Target: Cupin domain-containing protein, from bacteria

Target sequence: MGVAYAWIVRGSFTPGVSSVEYTRFKPTESDMKLTVDKGFFQTKEDVLDDIRASGFWPTTYISDTSPELPLHWHDGDIIGYVMEGETYLLDENSERIPLEAGDRLNIPAGAVHAEGEVTDKVVYIVTMRKCIPMMEGLMMLDPAAYPDPTHLQLDPALLAQLMPSSS

Starting binder sequence: MLSEEEKKELIEEVDEEAIENAIESVELLAEGGKKISDKEQYKKLRKKVAEKVKKGGIKNLSELIEEAIELGILDPSEVAQ

Co-folded model of the target and the binder:
């Protein structure tokens, strides 16, 4: 049970209530694939133009020294811009995709990925559909917990199994 | 795209801190990283923008940018109109 998964299970939501809202955000298979547009922008104005076109809400994320993160997904669409530094992403197969300043990353809801090791500093602009706190919008969800709605039956009996009673 | 009912069921509420973070990101993206030289005036302007968003007067990034330009936080010559 990963940190993000335990956080969700332990009462990020009220146990015993319907959790069917996640099925409303299920993208198509093609929409669940991480992509990286290498050299997408040259100037900060290019980034502003792109954000204005999407209508997403930006926030600044600065990653100093960080180990490679475990594979996870988010329940909302993320568009990110590497403003400074370099690192890599892991895709759903743990294959590395290099990142450097000038790149745009598109992480659809449900797309399994991980941020790579940071040995110096990486500055992102991260954008989300909602103007919400970054910790909420970037909560790391366990790939085993919610990858496929057909395997997650959300009736009352299944909700009882998701409650923190690891029996 | 979510329906109006789906938006209500998510019980979305505009978070004031998230709006201030959005304004800071727009500042980072402004050319040259220019800021109003008076730090107190700048803080007041940012708070005014956040209050407008919370009251429903600014509903997306484009409207946020327009308000920031109107208040002198951003230089219109450095952003696409």

All structures and binding changes here are computed by structure prediction, not measured.

## Mutant 1: L2D + E6R + L28P

The L2D + E6R + L28P mutant is predicted to associate with the target far less readily than the starting binder, which remains the template. Binder L2 and E6 have no stable target contacts, while L28, in helix 1, grazes target K44, T60 and I125. The mutant cannot be placed reliably. Proline lacks the backbone NH a helix needs, so a distorted helix 1 is a plausible cause.

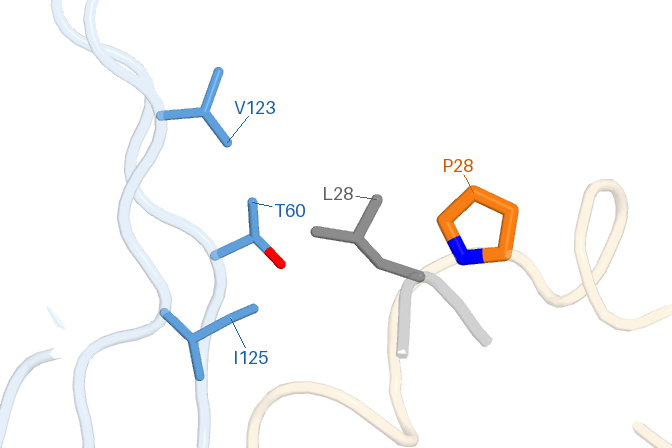
L28P overlaid on the template's pose near target T60, V123 and I125, with the old side chain gray, the new one orange and target residues blue. Dashes in these pictures mark polar contacts in a single prediction; some don't hold up in repeat predictions, and the text doesn't count them.

## Mutant 2: E12K + N21Q + A30K

With E12K + N21Q + A30K, the binder is expected to bind less strongly, so the template stays. All three sit in helix 1, where only N21 reaches the target, brushing its P58 and T59. The mutant's pose is uncertain, and the old contacts do not explain the loss.

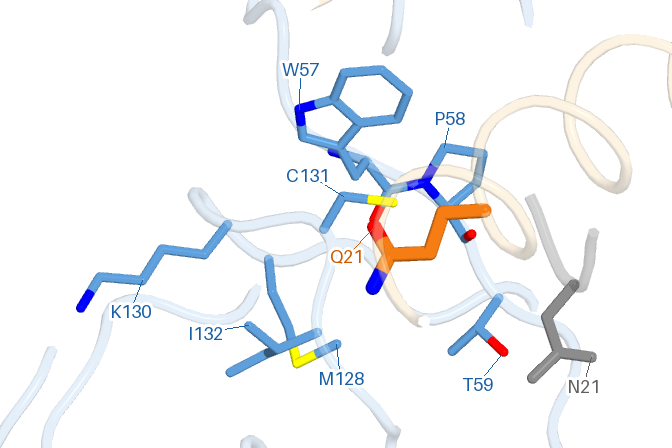
N21Q overlaid on the template's pose near target P58, T59 and C131.

## Mutant 3: L28I + R46W + A80S

Here L28I + R46W + A80S raises predicted binding by a large margin and becomes the template. Binder I28 rests against target T60, which leucine only skimmed. Position 46, in helix 2, makes no lasting contact as either residue, and loop residue S80 stays marginal, near target D49 and R52. Elsewhere, binder E31 gains a salt bridge to target K44, and binder V53 meets target W57. Branched isoleucine may seat helix 1 better, but its effect is not isolated.

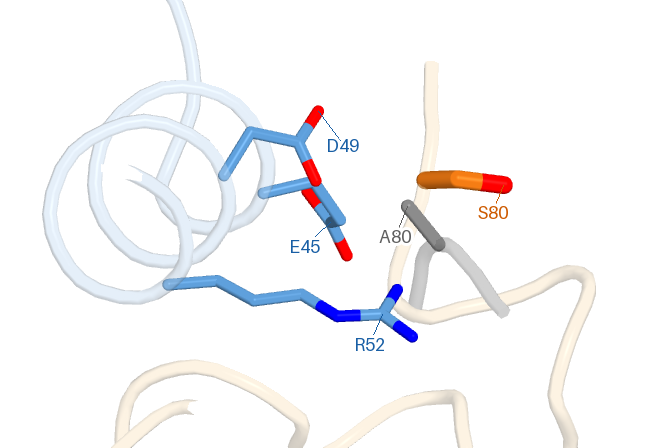
A80S beside target E45, D49 and R52.

## Mutant 4: A18T + N21Q + L61F

Once A18T + N21Q + L61F is in the sequence, predicted affinity is much lower, and the template is unchanged. In helix 1, A18 lies against target C131, I132 and P133, whereas T18 keeps only C131. Binder Q21 hydrogen-bonds to target T59 and reaches M134. In helix 3, F61 adds target L48 but loses leucine's backbone hydrogen bond with G55.

The pose shifts, pulling binder A22, S25 and V53 away from target P58, T59 and W57, respectively, despite new contacts from binder I28 and I58. Threonine may be too bulky for position 18.

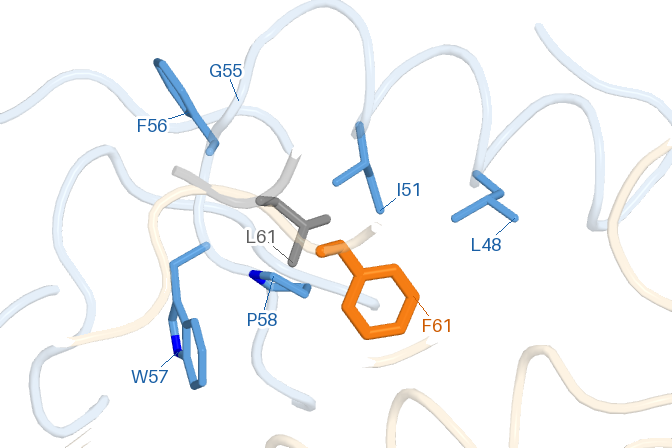
L61F among target L48, I51, G55 and P58.

## Mutant 5: L29V + A30S + I65A

The L29V + A30S + I65A mutant is modelled as associating far less readily and is dropped. Binder L29 nestles among target K44, V47, L48 and I125, with A30 at the edge of L48. Binder I65, in helix 3, leans on target L48 and R52. No dependable pose emerges, but shortening both large side chains probably leaves this mostly hydrophobic surface poorly filled.

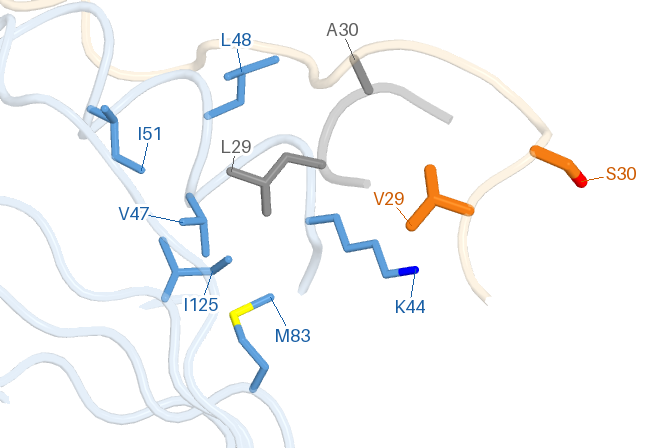
L29V and A30S overlaid on the template's pose near target K44, V47 and L48.

## Mutant 6: L29Y + L61Y + Q81Y

If the template takes L29Y + L61Y + Q81Y, it is predicted to bind much less strongly, so these are left out. Binder L29 and L61 cover nonpolar target residues, including V47 and I51, while terminal Q81 makes a backbone hydrogen bond to target D49. The mutant's placement is unresolved. Tyrosine may crowd position 29 or bury an unpaired hydroxyl at 61.

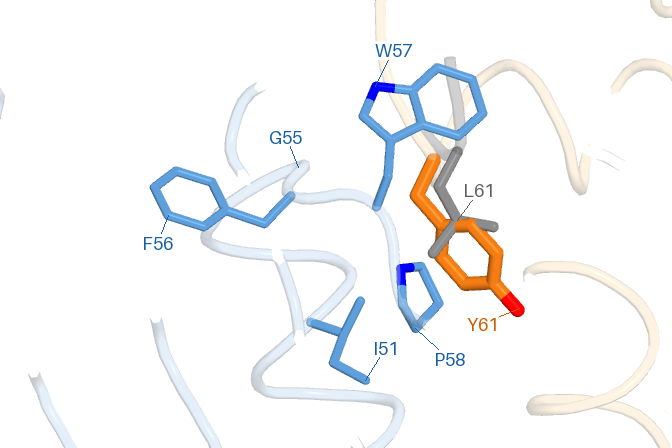
L61Y beside target I51, G55 and P58.

## Mutant 7: D15H + S25I + L29F

Here D15H + S25I + L29F sharply lowers computed binding, and the template stands. Within helix 1, D15 only grazes target C131, but S25 hydrogen-bonds to target T60, including its backbone. The mutant has no trustworthy pose. Isoleucine cannot make side-chain hydrogen bonds, and phenylalanine may not fit leucine's place beside target V47 and L48.

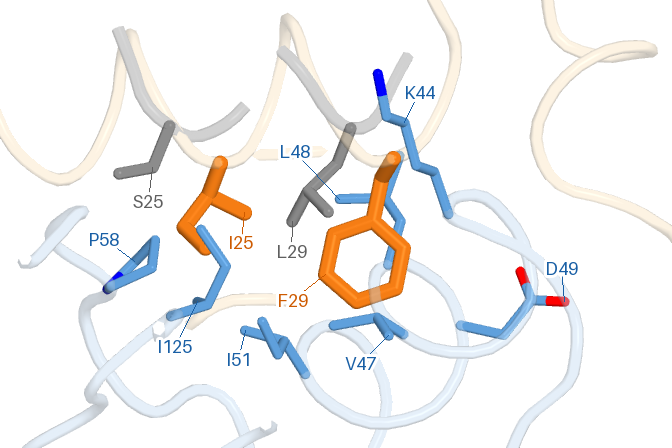
L29F and S25I overlaid on the template's pose near target V47, L48, P58 and I125.

## Mutant 8: I28Y + K59M + V79W

With I28Y + K59M + V79W in place, expected affinity is far lower, and none is kept. Binder Y28 trades target T60 for K44, M83 and I125. In the binder's loops, M59 gains packing and a backbone hydrogen bond with target W57, which lysine hardly reached. Binder W79 retains valine's contact with target L48 and backbone bond to R52, and now also lies against R52. These gains do not explain the drop, though leaving T60 may contribute.

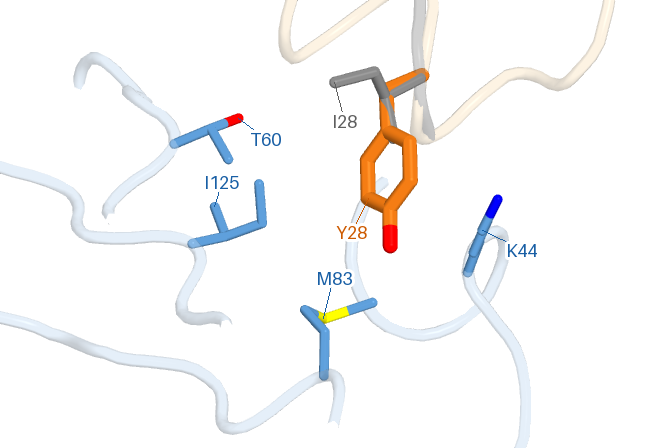
I28Y among target K44, T60, M83 and I125.

## Mutant 9: E4K + L29Y + L61D

The E4K + L29Y + L61D mutant is predicted to associate far less readily than the template and is set aside. Binder E4 has no regular target partner, and the mutant cannot be positioned with confidence. Aspartate at 61 would put a charge against target I51 and P58, which is likely costly, while tyrosine again may overfill position 29.

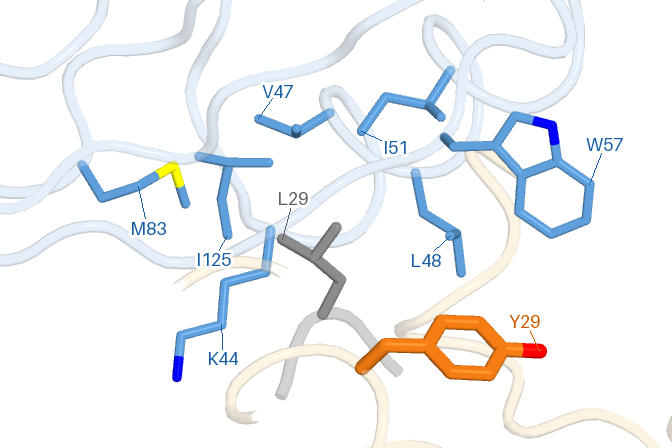
L29Y overlaid on the template's pose near target K44, V47, L48 and I125.

## Mutant 10: A22Q + V53K + S80N

Given A22Q + V53K + S80N, the binder is expected to bind much more weakly, so the template holds. Binder A22 sits against target P58, V53 in helix 2 touches target W57, and S80 is peripheral. The new pose is uncertain. Long polar side chains probably suit these close nonpolar contacts poorly.

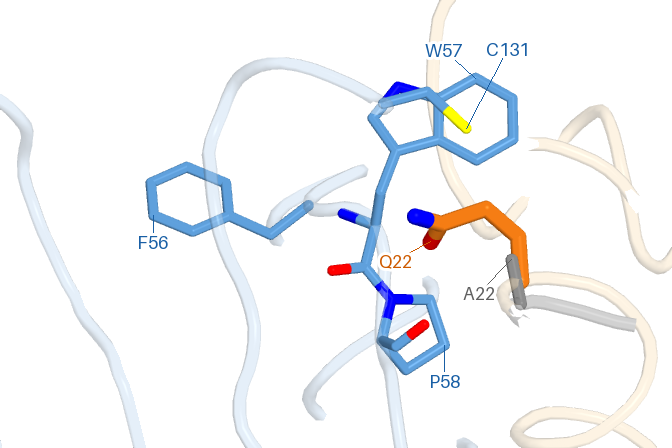
A22Q overlaid on the template's pose near target W57, P58 and C131.

## Mutant 11: V14I + A22R + E31I

Here V14I + A22R + E31I greatly lowers predicted binding and is not carried forward. Binder V14, in helix 1, touches target P133, and loop residue E31 pairs with target K44. No reliable pose is found. Isoleucine cannot keep that salt bridge, and arginine, like glutamine, may be too long for position 22 against target P58.

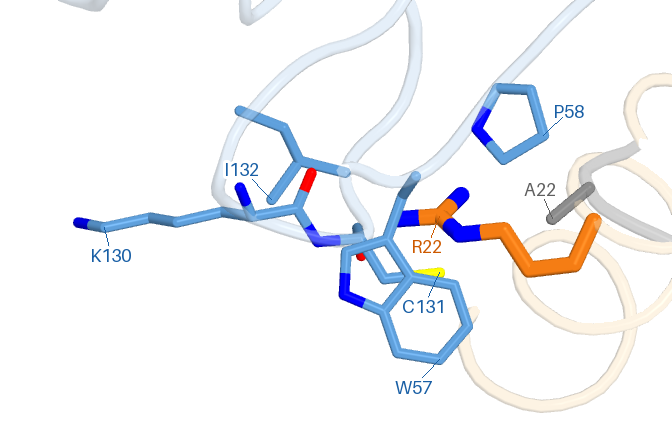
A22R overlaid on the template's pose near target P58, K130 and C131.

## Mutant 12: V14R + N21Q + L61F

Once V14R + N21Q + L61F is introduced, predicted affinity is higher, and this becomes the template. Binder R14 extends valine's contact with target P133 to I132 and forms a salt bridge with E136. Binder Q21 reaches further than asparagine, lying along target T59, P133 and M134 and hydrogen-bonding to the M134 backbone. Binder F61 keeps leucine's contacts, including the G55 backbone bond, and spreads onto target L48 and R52. Binder E17 also meets target P133, and I28 gains a backbone hydrogen bond to K44.

Mutant 4 shares N21Q + L61F, so the contrast points to harm from A18T, help from V14R, or both.

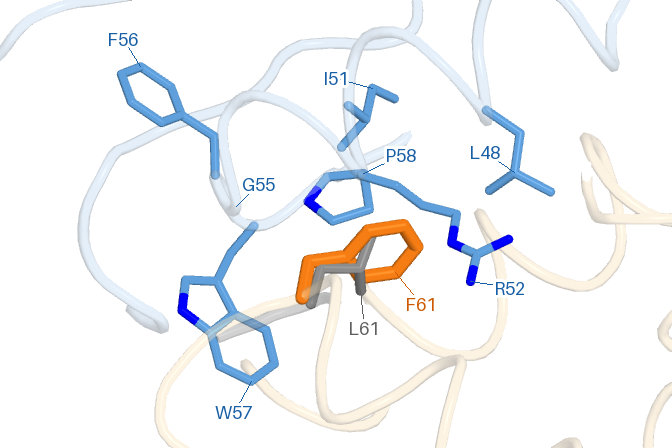
L61F among target L48, I51, R52 and P58, with the old binder overlaid on the new pose.

## Mutant 13: K7W + S25N + Q81K

The K7W + S25N + Q81K mutant is modelled as associating about as readily as the template, which is retained. In helix 1, W7 reaches target M163, where lysine had no partner. Binder K81 turns a faint contact with target D49 into a salt bridge. Binder N25 still hydrogen-bonds to target T60 and adds T59, but loses serine's bond to the T60 backbone, while binder I28 loses its links to K44 and T60. Gains and losses may cancel.

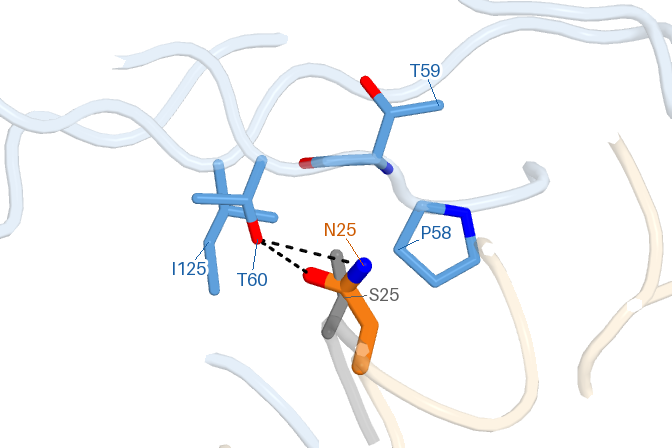
S25N beside target P58, T59 and T60.

## Mutant 14: E6G + K7N + A18L

If edited by E6G + K7N + A18L, the binder is predicted to bind far less strongly, and the template stays. Binder positions 6 and 7 lack stable target contacts before and after. L18 touches target C131, I132 and P133 as alanine does, but binder R14 loses I132 and E17 loses P133. Leucine may prop helix 1 away from this target loop, and glycine may also weaken the helix.

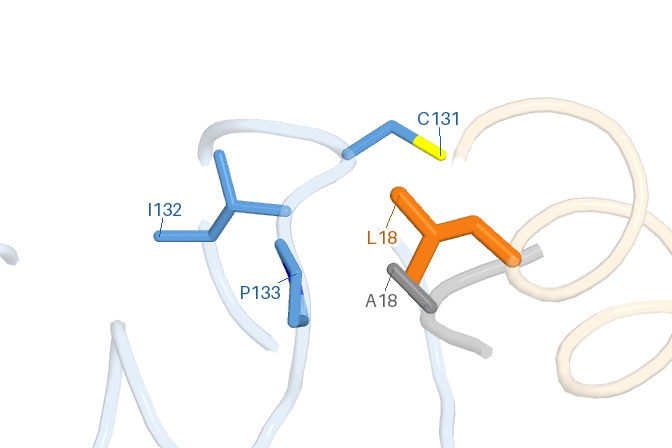
A18L against target C131, I132 and P133.

## Mutant 15: R14L + Q21F + I69Q

Here R14L + Q21F + I69Q lowers computed binding steeply and is discarded. Binder I69, in helix 3, only skims target R52. The mutant's pose is unresolved, but leucine cannot replace the R14 salt bridge to target E136, nor phenylalanine the Q21 hydrogen bond to target M134. Losing these polar links is a likely cause.

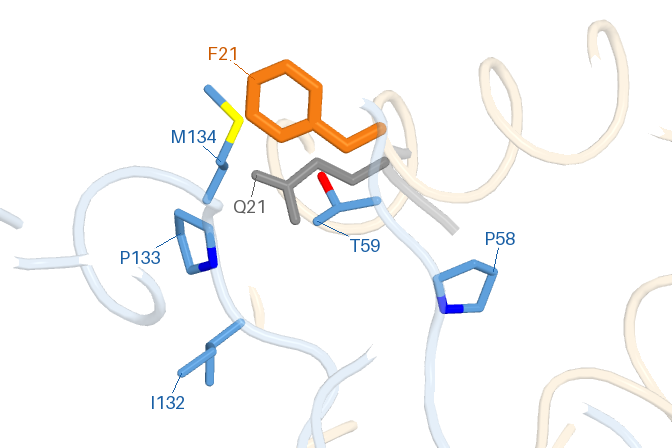
Q21F near target T59, P133 and M134.

## Overall result

Mutant 12 is the best design, carrying V14R + N21Q + L28I + R46W + L61F + A80S. It has a confidently modelled interface and is predicted to bind far more strongly than the starting binder.

Final binder sequence: MLSEEEKKELIEERDEEAIEQAIESVEILAEGGKKISDKEQYKKLWKKVAEKVKKGGIKNFSELIEEAIELGILDPSEVSQ

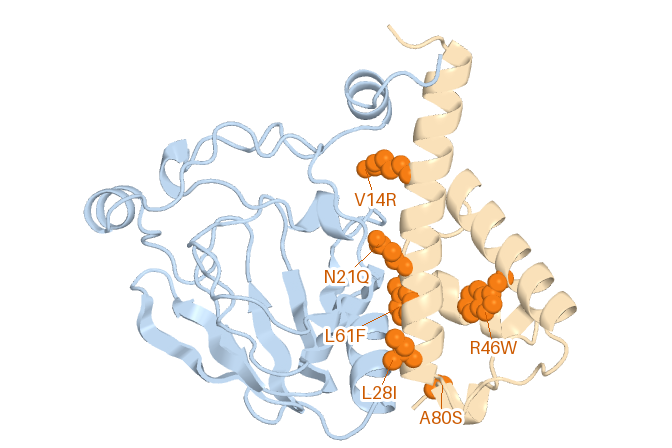
The final complex, with the target pale blue, the binder pale orange and side chains that differ from the start as orange spheres.

Because mutations come in groups, individual preferences are inferred. Along binder helix 1, the predictions favor small alanines at 18 and 22, against target C131–P133 and P58. They favor polar side chains with specific partners: arginine at 14 for target E136, glutamine at 21 for the M134 backbone, and serine or perhaps asparagine at 25 for T60. Just beyond the helix, glutamate at 31 complements target K44.

The hydrophobic positions appear sensitive to shape. The predictions favor isoleucine at 28 against target T60, leucine at 29 against V47, L48 and I125, and phenylalanine or leucine at 61 against I51 and P58. Binder V53 and L64 cover target W57, while I65 lies against R52.

They disfavor designs with larger residues at 18 or 22, proline or tyrosine at 28, valine or aromatics at 29, tyrosine or aspartate at 61, or nonpolar replacements for the polar contacts. Added contact area alone does not ensure better predicted binding.